Q: What is the target?

A: It is a FeoA-like domain-containing protein from Chloroflexota, possibly just one domain of it. FeoA proteins are associated with bacterial ferrous iron uptake.

Q: The binder is an antibody Fv, with each chain numbered sequentially rather than by an antibody scheme.

Target: MTLLNAPQDTWLKVIALEGGRNLRARLTQYGLFEGDSVRVVRAAPLRGPLIIEVNGREIALGRRVADKIVVEAKDATGADRPTQ

Starting design: VH: EVQLVESGGGLVQPGGSLRLSCAASEITFGDHYYRWVRQAPGKGLEWVSDIEVLGETSYADSVKGRFSISRDNSKNTMYLQMSDLRAEDTAVYYCARSDLDDPWIMGVWGQGTTVTVSS VL: DIQMTQSPASLSASVGDRVTISCQASQDNKLFFNWYQHKPGRAPKLLIFDDDKLLTGVPSRFSGSGSGTHFTLTISSLQPEDIATYYCLQDNIHSATFGGGTKVEIK

Predicted structure:
Amino acid sequence: MTLLNAPQDTWLKVIALEGGRNLRARLTQYGLFEGDSVRVVRAAPLRGPLIIEVNGREIALGRRVADKIVVEAKDATGADRPTQ
Amino acid sequence: EVQLVESGGGLVQPGGSLRLSCAASEITFGDHYYRWVRQAPGKGLEWVSDIEVLGETSYADSVKGRFSISRDNSKNTMYLQMSDLRAEDTAVYYCARSDLDDPWIMGVWGQGTTVTVSS
Amino acid sequence: DIQMTQSPASLSASVGDRVTISCQASQDNKLFFNWYQHKPGRAPKLLIFDDDKLLTGVPSRFSGSGSGTHFTLTISSLQPEDIATYYCLQDNIHSATFGGGTKVEIK
């Protein structure tokens, strides 16, 4: 699923960034990397940006950018990501 | 169709202050990242300042400590408060909208407002 | 900060000529270059984004290319309406850095 389709208030793991070099470089400036844990805090009304929590801070992402960020749900326990 | 309209330019003495405004014609103003870019007479374009969706600001070194960018999303307006103005601040000031989506570009610009700093 | 060196500072060419403008970044930040056209008394206009992508509505005689720290804008057949100053730009979330501009004139 992508960050755009993801349930709000749910911790997710970023598994891929599909936007190529420009998207990857710009998200790196926000400190967002593959493997990070992220949470959708809210979506702004009128199809506005998504407010995302990552690494203890909030950032605003456009919806088309969010749709290029591939995520997966973390373990249903919510305590830890798999530590195998 | 989005339009940006700058206002507040004028003639001011060195050491003076001005506040520029950039009014947007669209109710989604709060969803966008806004910038000020200026062009001094006979010079190229120079980035001045940014304000992000969540209110984080950035400034060019040439204006740090003298200029302050702000926004009022309820009025669909961005501001540039300029203080301690100098002759080198004489320029046409443009506001521009940068989108958060791919591509991140300045696709919407105002027509500019002129600031003249002269004794 | 990145410094952007744009060359030439000005050029004069005939209608139909191929024109090439160069832009050099002081370091490779892995960010893309954009190209703007600016005519006196008007707002700047985006032509090329992400190094080589033509904005919808921009004539196909404009093209961008390059990689790393060196990028070019090419006008394959200069037209009278192309008289302007052209700027390269590296745009990021916290700043923007313009080249010094290239003034293009018709002989």
């Amino acid at each position: 699923m992508t960050l755009l389709n993801a349930p709000q208030d749910t911790w997710l793991k970023v598994i891929a960034l599909e936007g190529g070099r420009n998207l990857r470089a710009r998200l790196t400036q926000y400190g967002l990397f593959e493997g990070d844990s992220v949470r959708v805090v809210r979506a702004a009304p009128l199809r506005g940006p998504l407010i995302i929590e990552v690494n203890g801070r909030e950032i605003a992402l456009g919806r088309r950018v969010a749709d290029k960020i591939v995520v997966e749900a973390k373990d249903a326990t919510g305590a830890d990501r798999p530590t195998q | 169709e989005v339009q940006l309209v700058e206002s507040g330019g004028g003639l001011v003495q060195p050491g003076g202050s001005l506040r520029l405004s950039c009014a947007a014609s669209e109710i989604t103003f709060g969803d966008h990242y806004y910038r000020w870019v200026r062009q001094a007479p006979g010079k190229g374009l120079e980035w001045v300042s940014d304000i992000e969706v969540l209110g984080e600001t950035s400034y060019a070194d040439s204006v740090k400590g003298r200029f302050s960018i702000s926004r009022d999303n309820s009025k669909n307006t961005m501001y540039l408060q300029m203080s301690d103005l100098r002759a080198e601040d004489t320029a046409v000031y443009y506001c521009a909208r940068s989108d958060l989506d791919d591509p991140w570009i300045m696709g919407v610009w105002g027509q500019g407002t002129t600031v003249t700093v002269s004794s | 900060d990145i410094q952007m060196t744009q060359s030439p500072a000005s050029l004069s060419a005939s209608v139909g000529d191929r024109v090439t403008i160069s832009c050099q970044a002081s370091q490779d930040n892995k960010l893309f270059f954009n190209w703007y056209q600016h005519k006196p008394g008007r707002a700047p206009k985006l032509l090329i984004f992400d190094d080589d992508k033509l904005l919808t509505g921009v004539p196909s005689r404009f093209s961008g290319s390059g990689s790393g720290t060196h990028f070019t804008l090419t006008i394959s057949s200069l037209q009278p309406e192309d008289i302007a100053t052209y700027y390269c730009l590296q745009d990021n979330i916290h700043s923007a850095t313009f080249g010094g501009g290239t003034k293009v004139e018709i002989k």

Where is the site?

A: The light chain faces a target helix bearing Arg21, Asn22, Arg26, Gln29 and Tyr30. The heavy chain covers the target's strands around Pro49 and Ala60 and the positively charged Gly62–Val65 stretch. All structures and binding changes here come from computation, not measurement.

Q: What does heavy Asp31→Tyr do in the first round?

A: Computed binding goes up. In CDR-H1, aspartate touches only target Pro49, whereas tyrosine also lies against Ala44, Pro45 and Gly48 and hydrogen-bonds to the Pro45 backbone. A broad ring probably suits this uncharged patch. The mutation enters the working design, the running best on which each round builds.

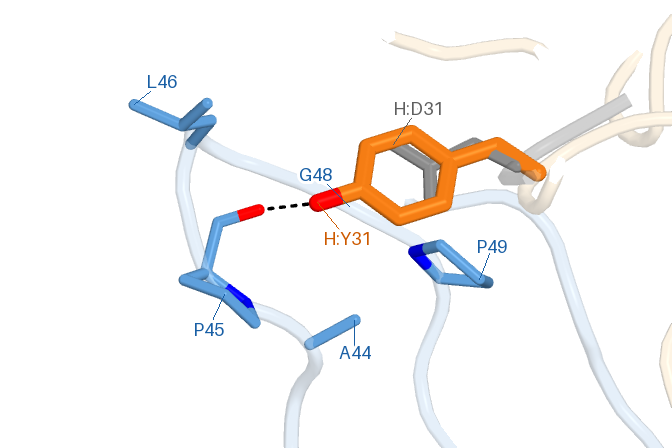
Heavy Asp31→Tyr is shown with the old side chain gray, the new one orange, and target residues including Pro45 and Pro49 blue. These views use one predicted model apiece and draw its polar contacts as dashes; the text goes by what most predictions agree on, which may be fewer bonds.

Q: What about heavy Ile27→Tyr, heavy Ile105→Trp and light Asp51→Gln?

A: Predicted binding is essentially unchanged, so they are not kept. Heavy Tyr27 rests more fully on target Leu46, but light 51 loses its salt bridge to target Arg21, and the two effects may cancel. Neither residue at heavy 105 makes steady contact.

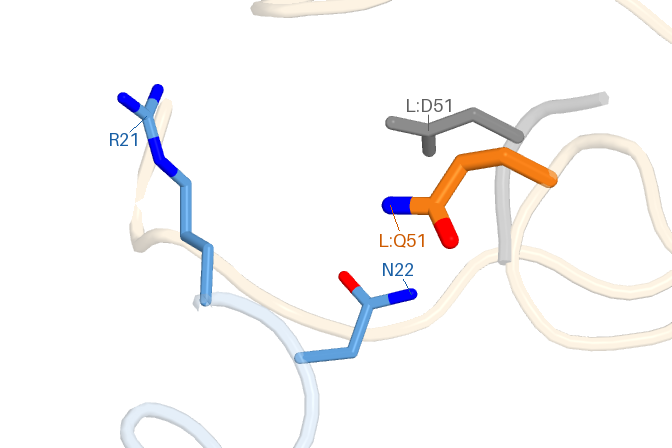
Light Asp51→Gln is shown near target Arg21 and Asn22.

Q: And heavy Asp101→Arg, in CDR-H3?

A: It is predicted to diminish binding sharply, and no reliable pose emerges. The aspartate sits against target Gly62 and Arg64, hydrogen-bonding to the backbone of Arg64 and Val65. Arginine cannot accept such bonds and brings positive charge to a positive patch.

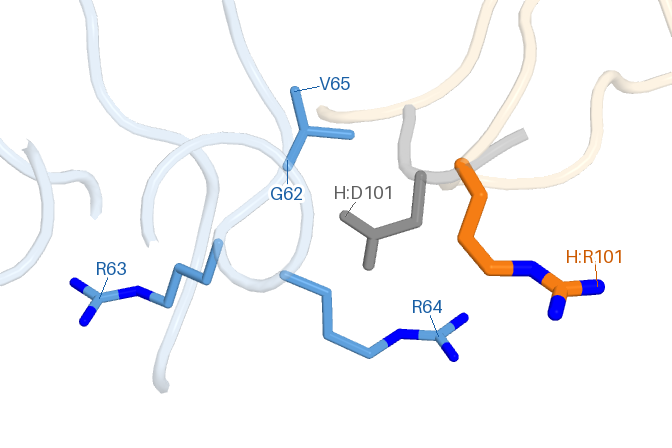
Heavy Asp101→Arg is laid onto the earlier pose beside target Gly62–Val65.

Q: How does heavy Asp101→Lys compare?

A: It too is computed to be highly unfavorable, with the pose uncertain. Lysine probably shares arginine's mismatch with the target's backbone NH groups and Arg64. Aspartate stays.

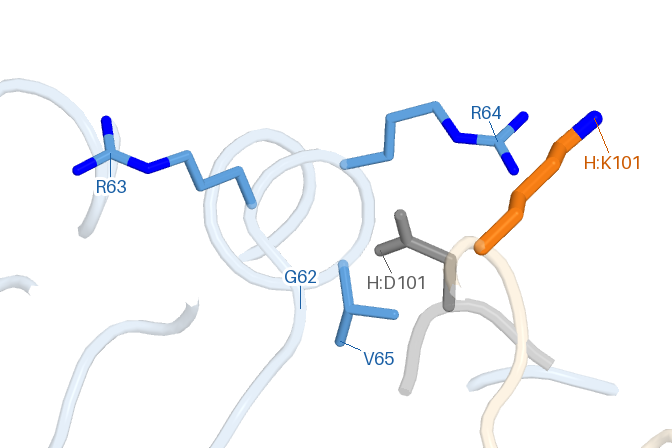
Heavy Asp101→Lys is laid onto the earlier pose beside target Gly62–Val65.

Q: What happens with light Lys53→Arg?

A: Predicted binding is about the same. This CDR-L2 lysine only grazes target Asn22, and arginine finds no lasting partner. Light Asp50 loses a salt bridge to target Arg26 without evident cost. Lysine is retained.

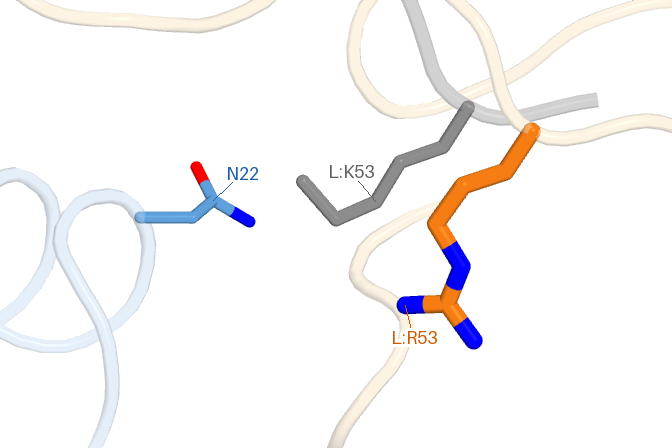
Light Lys53→Arg is shown near target Asn22.

Q: Take heavy Leu54→Arg, Glu56→Arg and Leu100→Tyr together.

A: Computed binding goes down steeply, and the binder cannot be placed with confidence. In the working design, heavy Leu54 lies on target Ile51, Glu58 and Ile59, heavy Leu100 lies on Pro49 and Ala60, and heavy Glu56 has no steady contact. Disturbed nonpolar packing or added positive charge could be responsible.

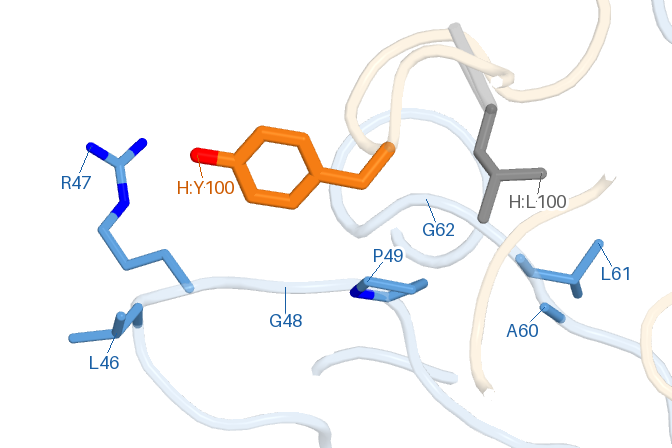
Heavy Leu100→Tyr is shown near target Pro49, Ala60 and Gly62.

Q: What of heavy Glu52→Met, Val53→Phe and Asp101→Glu?

A: The set is predicted to impair binding. Heavy Met52 brushes target Tyr30, and heavy Phe53 extends from target Ala60 to Pro49 and Ile51. Heavy Glu101 forms a salt bridge with target Arg64, while its backbone bonding shifts from Val65 to Arg63. The added contacts don't explain the decline, and the set is dropped.

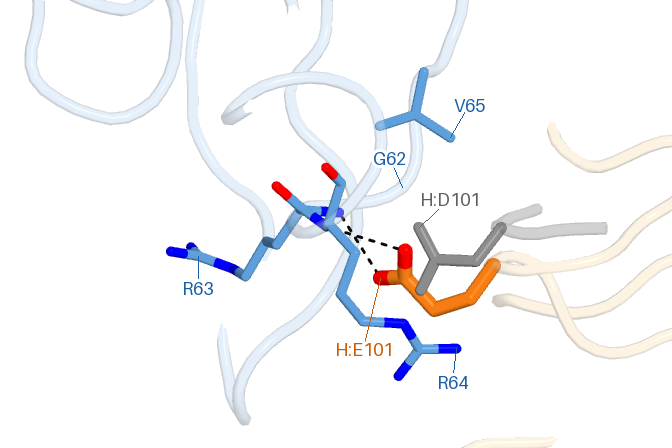
Heavy Asp101→Glu is shown beside target Gly62–Val65.

Q: How do heavy Leu100→Ile, heavy Pro103→Tyr and light Leu31→Ile fare?

A: Predicted binding is improved, and all three join the working design. Heavy Ile100 keeps target Pro49 and trades Ala60 for Gly62, while heavy Tyr103 and light Ile31 only skim the target.

Elsewhere, heavy Asp102 pairs with target Arg64, heavy Trp104 reaches Leu23, and heavy Tyr33 hydrogen-bonds to Tyr30, although heavy Asp101 and light Phe32 lose some contacts. CDR-H3 may be settling differently, but no single mutation can be credited.

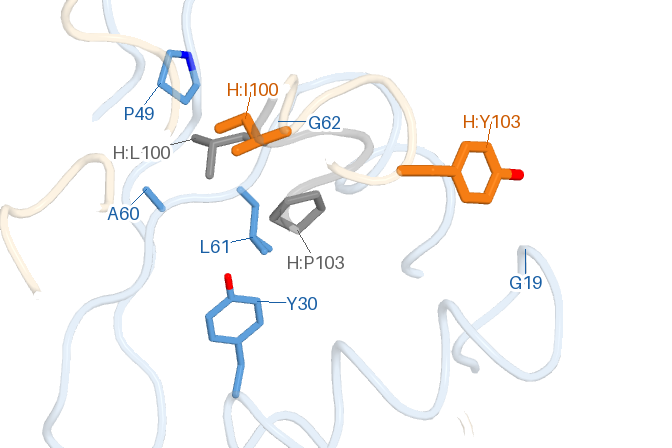
Heavy Leu100→Ile and Pro103→Tyr are shown with target Gly19, Tyr30, Pro49 and Gly62.

Q: What follows from heavy Tyr31→Gly, heavy Leu54→Gly and light Asp28→Glu?

A: Computed binding goes down greatly, leaving no trustworthy pose. The glycines remove the side chains covering the target's Pro49 patch and Glu58–Ala60 strand, a likely cause. Light Asp28 pairs with target Arg21, but whether glutamate could do so is unresolved.

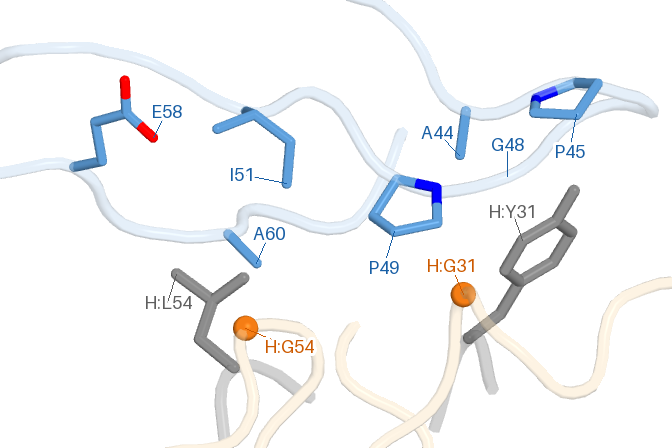
Heavy Tyr31→Gly and Leu54→Gly are shown with target Pro45, Pro49, Ile51 and Ala60.

Q: And heavy Asp101→Ser with light Phe32→Tyr and Asp50→Ala?

A: This is computed to be strongly unfavorable. Serine preserves the contacts with target Gly62 and the Arg63 backbone, but lacks the charge. Light Tyr32 keeps target Asn22 while losing Leu23 and Arg26, and light Ala50 cannot hydrogen-bond to Asn22. Any of these losses could contribute.

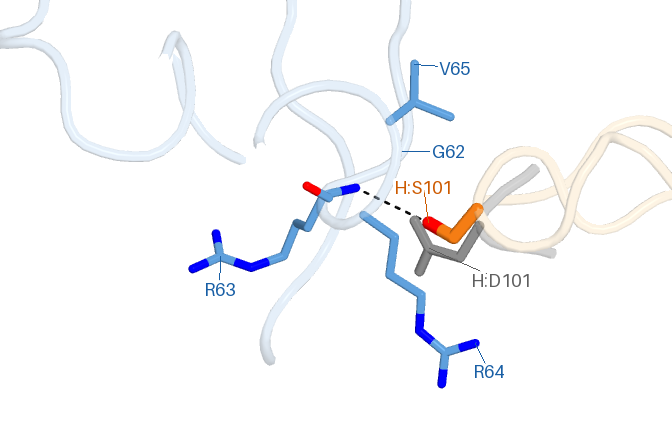
Heavy Asp101→Ser is shown beside target Gly62–Val65.

Q: What about heavy Tyr31→Ile with light Asp28→Trp and Asp51→Thr?

A: Predicted binding is much reduced, with no dependable pose. Isoleucine lacks the hydroxyl that can bond to target Pro45, and tryptophan cannot form light Asp28's salt bridge to target Arg21. Light Asp51's hydrogen bond to target Asn22 is also at risk. Their separate effects are unknown.

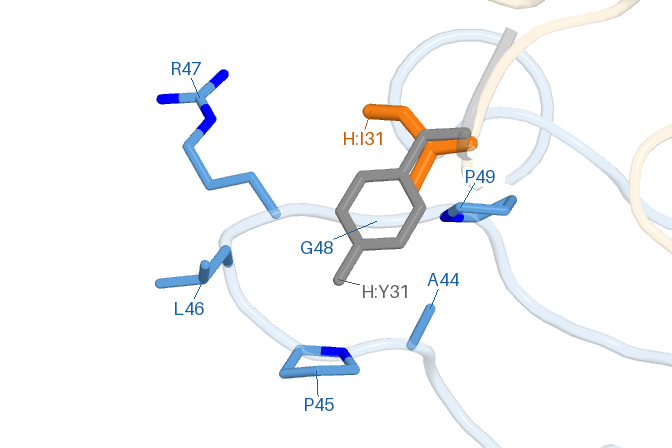
Heavy Tyr31→Ile is shown beside target Ala44–Pro49.

Q: What does light Asp91→Gln do alone?

A: It is predicted to diminish binding. This CDR-L3 aspartate only just reaches target Arg26, and glutamine makes no steady contact. Heavy Tyr103 gains contacts with target Leu23 and Arg26, but heavy Trp104 loses Leu23, and light Asp28 and Lys30 lose Arg21. A negative charge here may help position the binder along the helix, so aspartate stays.

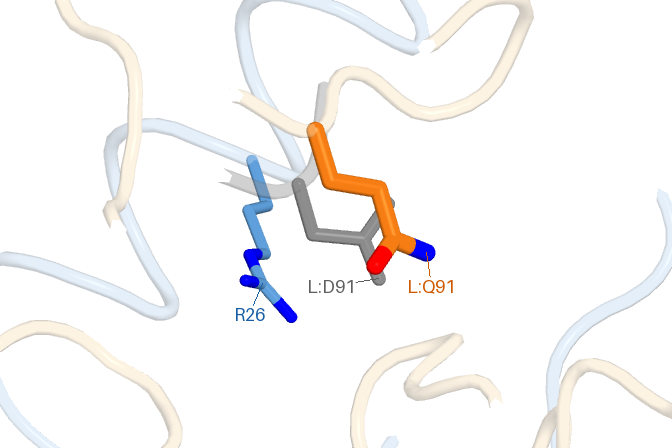
Light Asp91→Gln is shown near target Arg26.

Q: And heavy Tyr33→Asp, in CDR-H1?

A: It is predicted to boost binding and is carried forward. Tyrosine's hydrogen bond to target Tyr30 disappears, leaving only a faint contact, but light Asp91 gains a salt bridge to target Arg26. The benefit may be indirect, with a smaller, acidic residue letting the binder settle against the positive helix.

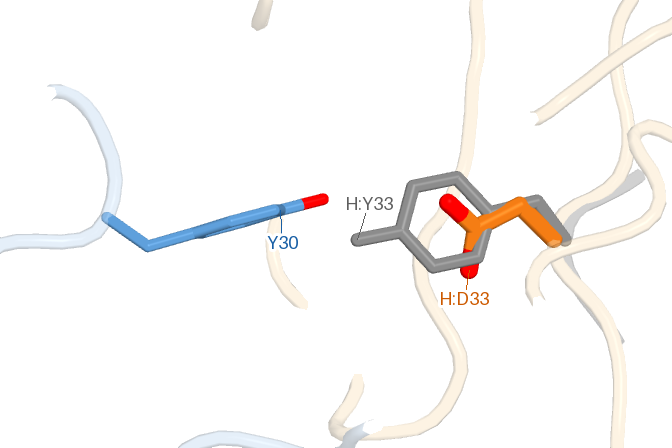
Heavy Tyr33→Asp is shown near target Tyr30.

Q: What comes of heavy Val53→Glu with light Ile31→Val and Asp91→Gly?

A: They are predicted to impair binding severely, and the pose is unresolved. Glutamate puts charge where valine meets nonpolar target Ala60, and glycine removes the salt bridge to target Arg26. Both seem likelier causes than trimming light Ile31, which hardly contacts the target.

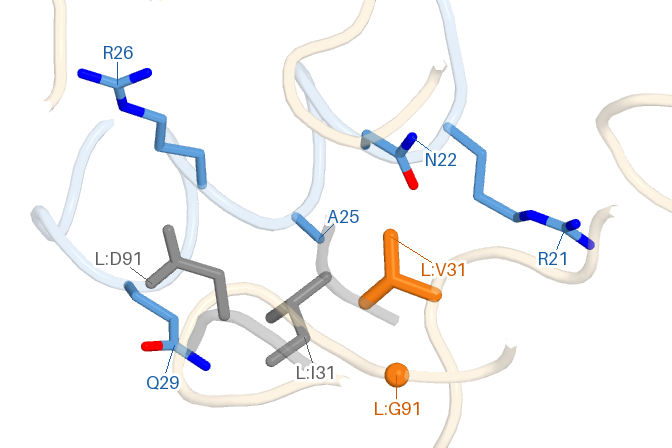
Light Ile31→Val and Asp91→Gly are shown with target Asn22, Arg26 and Gln29.

Q: Consider heavy Ile100→Phe with light Lys30→Asn and Asn92→Tyr.

A: Computed binding goes down markedly. Heavy Phe100 adds contact with target Gly48, and light Asn30 hydrogen-bonds to target Arg21 where lysine rested against it. However, light Tyr92 swaps a hydrogen bond to target Gln29 for simple packing. Light Asp28 also loses its Arg21 salt bridge, while heavy Trp104 and light Phe32 leave target Leu23. The larger rings may disturb the fit.

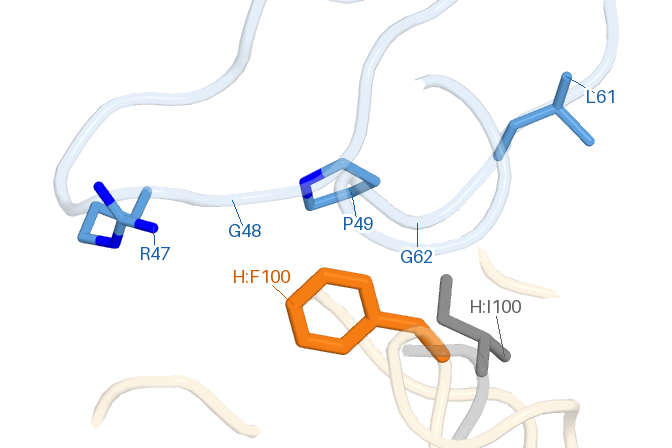
Heavy Ile100→Phe is shown near target Gly48, Pro49 and Gly62.

Q: What about heavy Trp104→Gln with light Ile31→Thr and Ile93→Asn?

A: Predicted binding is greatly reduced, and no convincing pose appears. Heavy Trp104 nestles among target Leu23, Arg26, Tyr30 and Val65, hydrogen-bonding to Tyr30. Light Ile93 covers target Arg26, Gln29 and Tyr30, while light Ile31 is peripheral. The polar replacements probably sacrifice much of this packing.

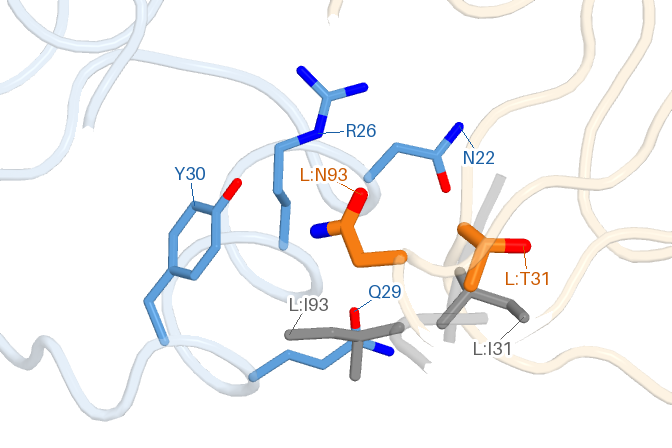
Light Ile93→Asn and Ile31→Thr are shown with target Asn22, Arg26, Gln29 and Tyr30.

Q: How does heavy Asp101→Met fare?

A: It is computed to be unfavorable. Methionine keeps target Gly62 and reaches Gly48 and Pro49, but gives up the backbone hydrogen bonds to Arg63 and Arg64. Nonpolar contact apparently cannot replace them.

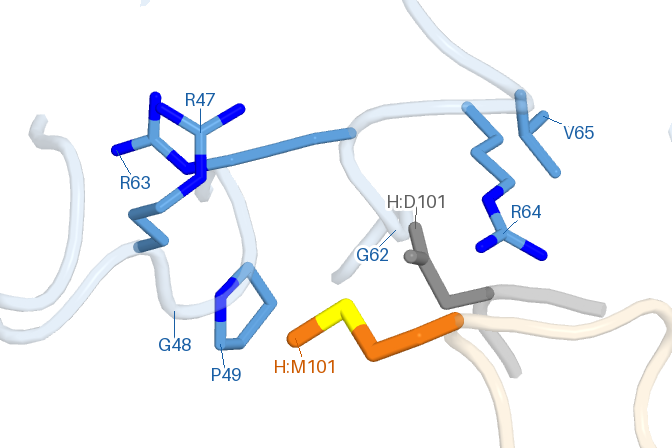
Heavy Asp101→Met is shown with target Gly48, Pro49 and Gly62–Val65.

Q: And light Lys30→Arg, Phe32→Tyr and Asp91→Thr?

A: Computed binding goes down a long way. Light Arg30 makes a backbone hydrogen bond with target Arg21 but brings like charges together. Light Tyr32 hydrogen-bonds to target Arg26 instead of packing along the helix, and light Thr91 loses the Arg26 salt bridge. Heavy Trp104 also slips off target Leu23 and Arg26. Poorer charge matching and packing may both contribute.

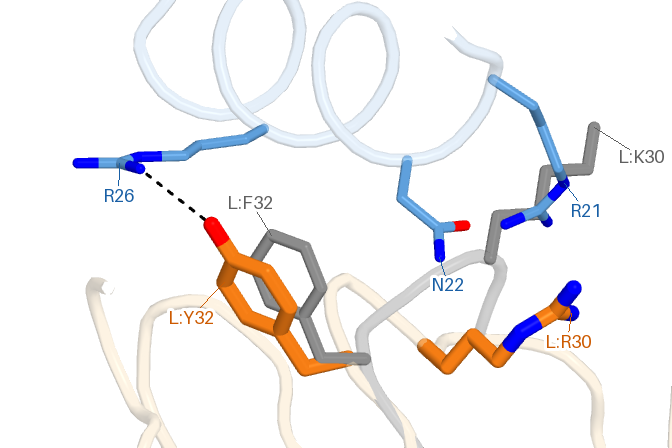
Light Lys30→Arg and Phe32→Tyr are shown with target Arg21, Asn22 and Arg26, the old binder laid onto the new pose.

Q: Which design comes out best overall?

A: The one carrying heavy Asp31→Tyr, Tyr33→Asp, Leu100→Ile and Pro103→Tyr, plus light Leu31→Ile. Its predicted binding is greatly improved over the start, and its interface is modelled with confidence.

Final design: VH: EVQLVESGGGLVQPGGSLRLSCAASEITFGYHDYRWVRQAPGKGLEWVSDIEVLGETSYADSVKGRFSISRDNSKNTMYLQMSDLRAEDTAVYYCARSDIDDYWIMGVWGQGTTVTVSS VL: DIQMTQSPASLSASVGDRVTISCQASQDNKIFFNWYQHKPGRAPKLLIFDDDKLLTGVPSRFSGSGSGTHFTLTISSLQPEDIATYYCLQDNIHSATFGGGTKVEIK

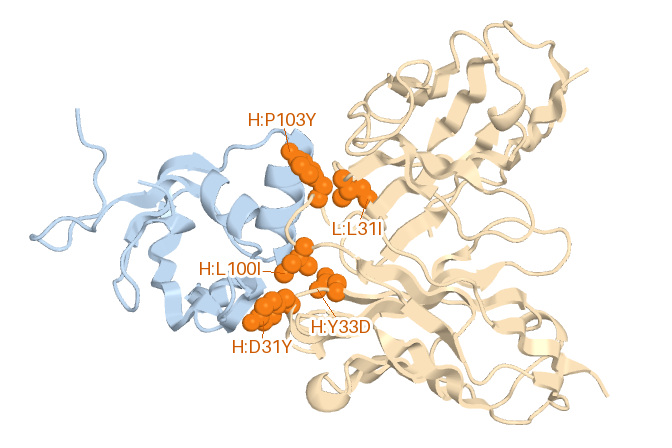
The final complex is shown with the target pale blue, the binder pale orange, and side chains that differ from the start as orange spheres.

Q: What does this target want from a binder?

A: The predictions favor acidic residues facing its arginines: heavy Asp101 at the Arg63–Arg64 backbone, heavy Asp102 at Arg64, light Asp91 at Arg26 and light Asp28 at Arg21. They also favor tyrosine at heavy 31 over the target's proline patch, and aspartate over tyrosine at heavy 33.

Other support comes only from contacts and combined mutations. It points to aliphatic side chains at heavy 53, 54 and 100 over the target's strands, and to heavy Trp104, light Phe32 and light Ile93 against its helix. Light Asp50 and Asp51 supply hydrogen bonds to target Asn22, as light Asn92 does to Gln29.

The predictions argue against replacing heavy Asp101, especially with a positive residue, and against neutralizing light Asp91 or stripping the large packing side chains. Extra contacts offer little when they displace well-placed hydrogen bonds or salt bridges.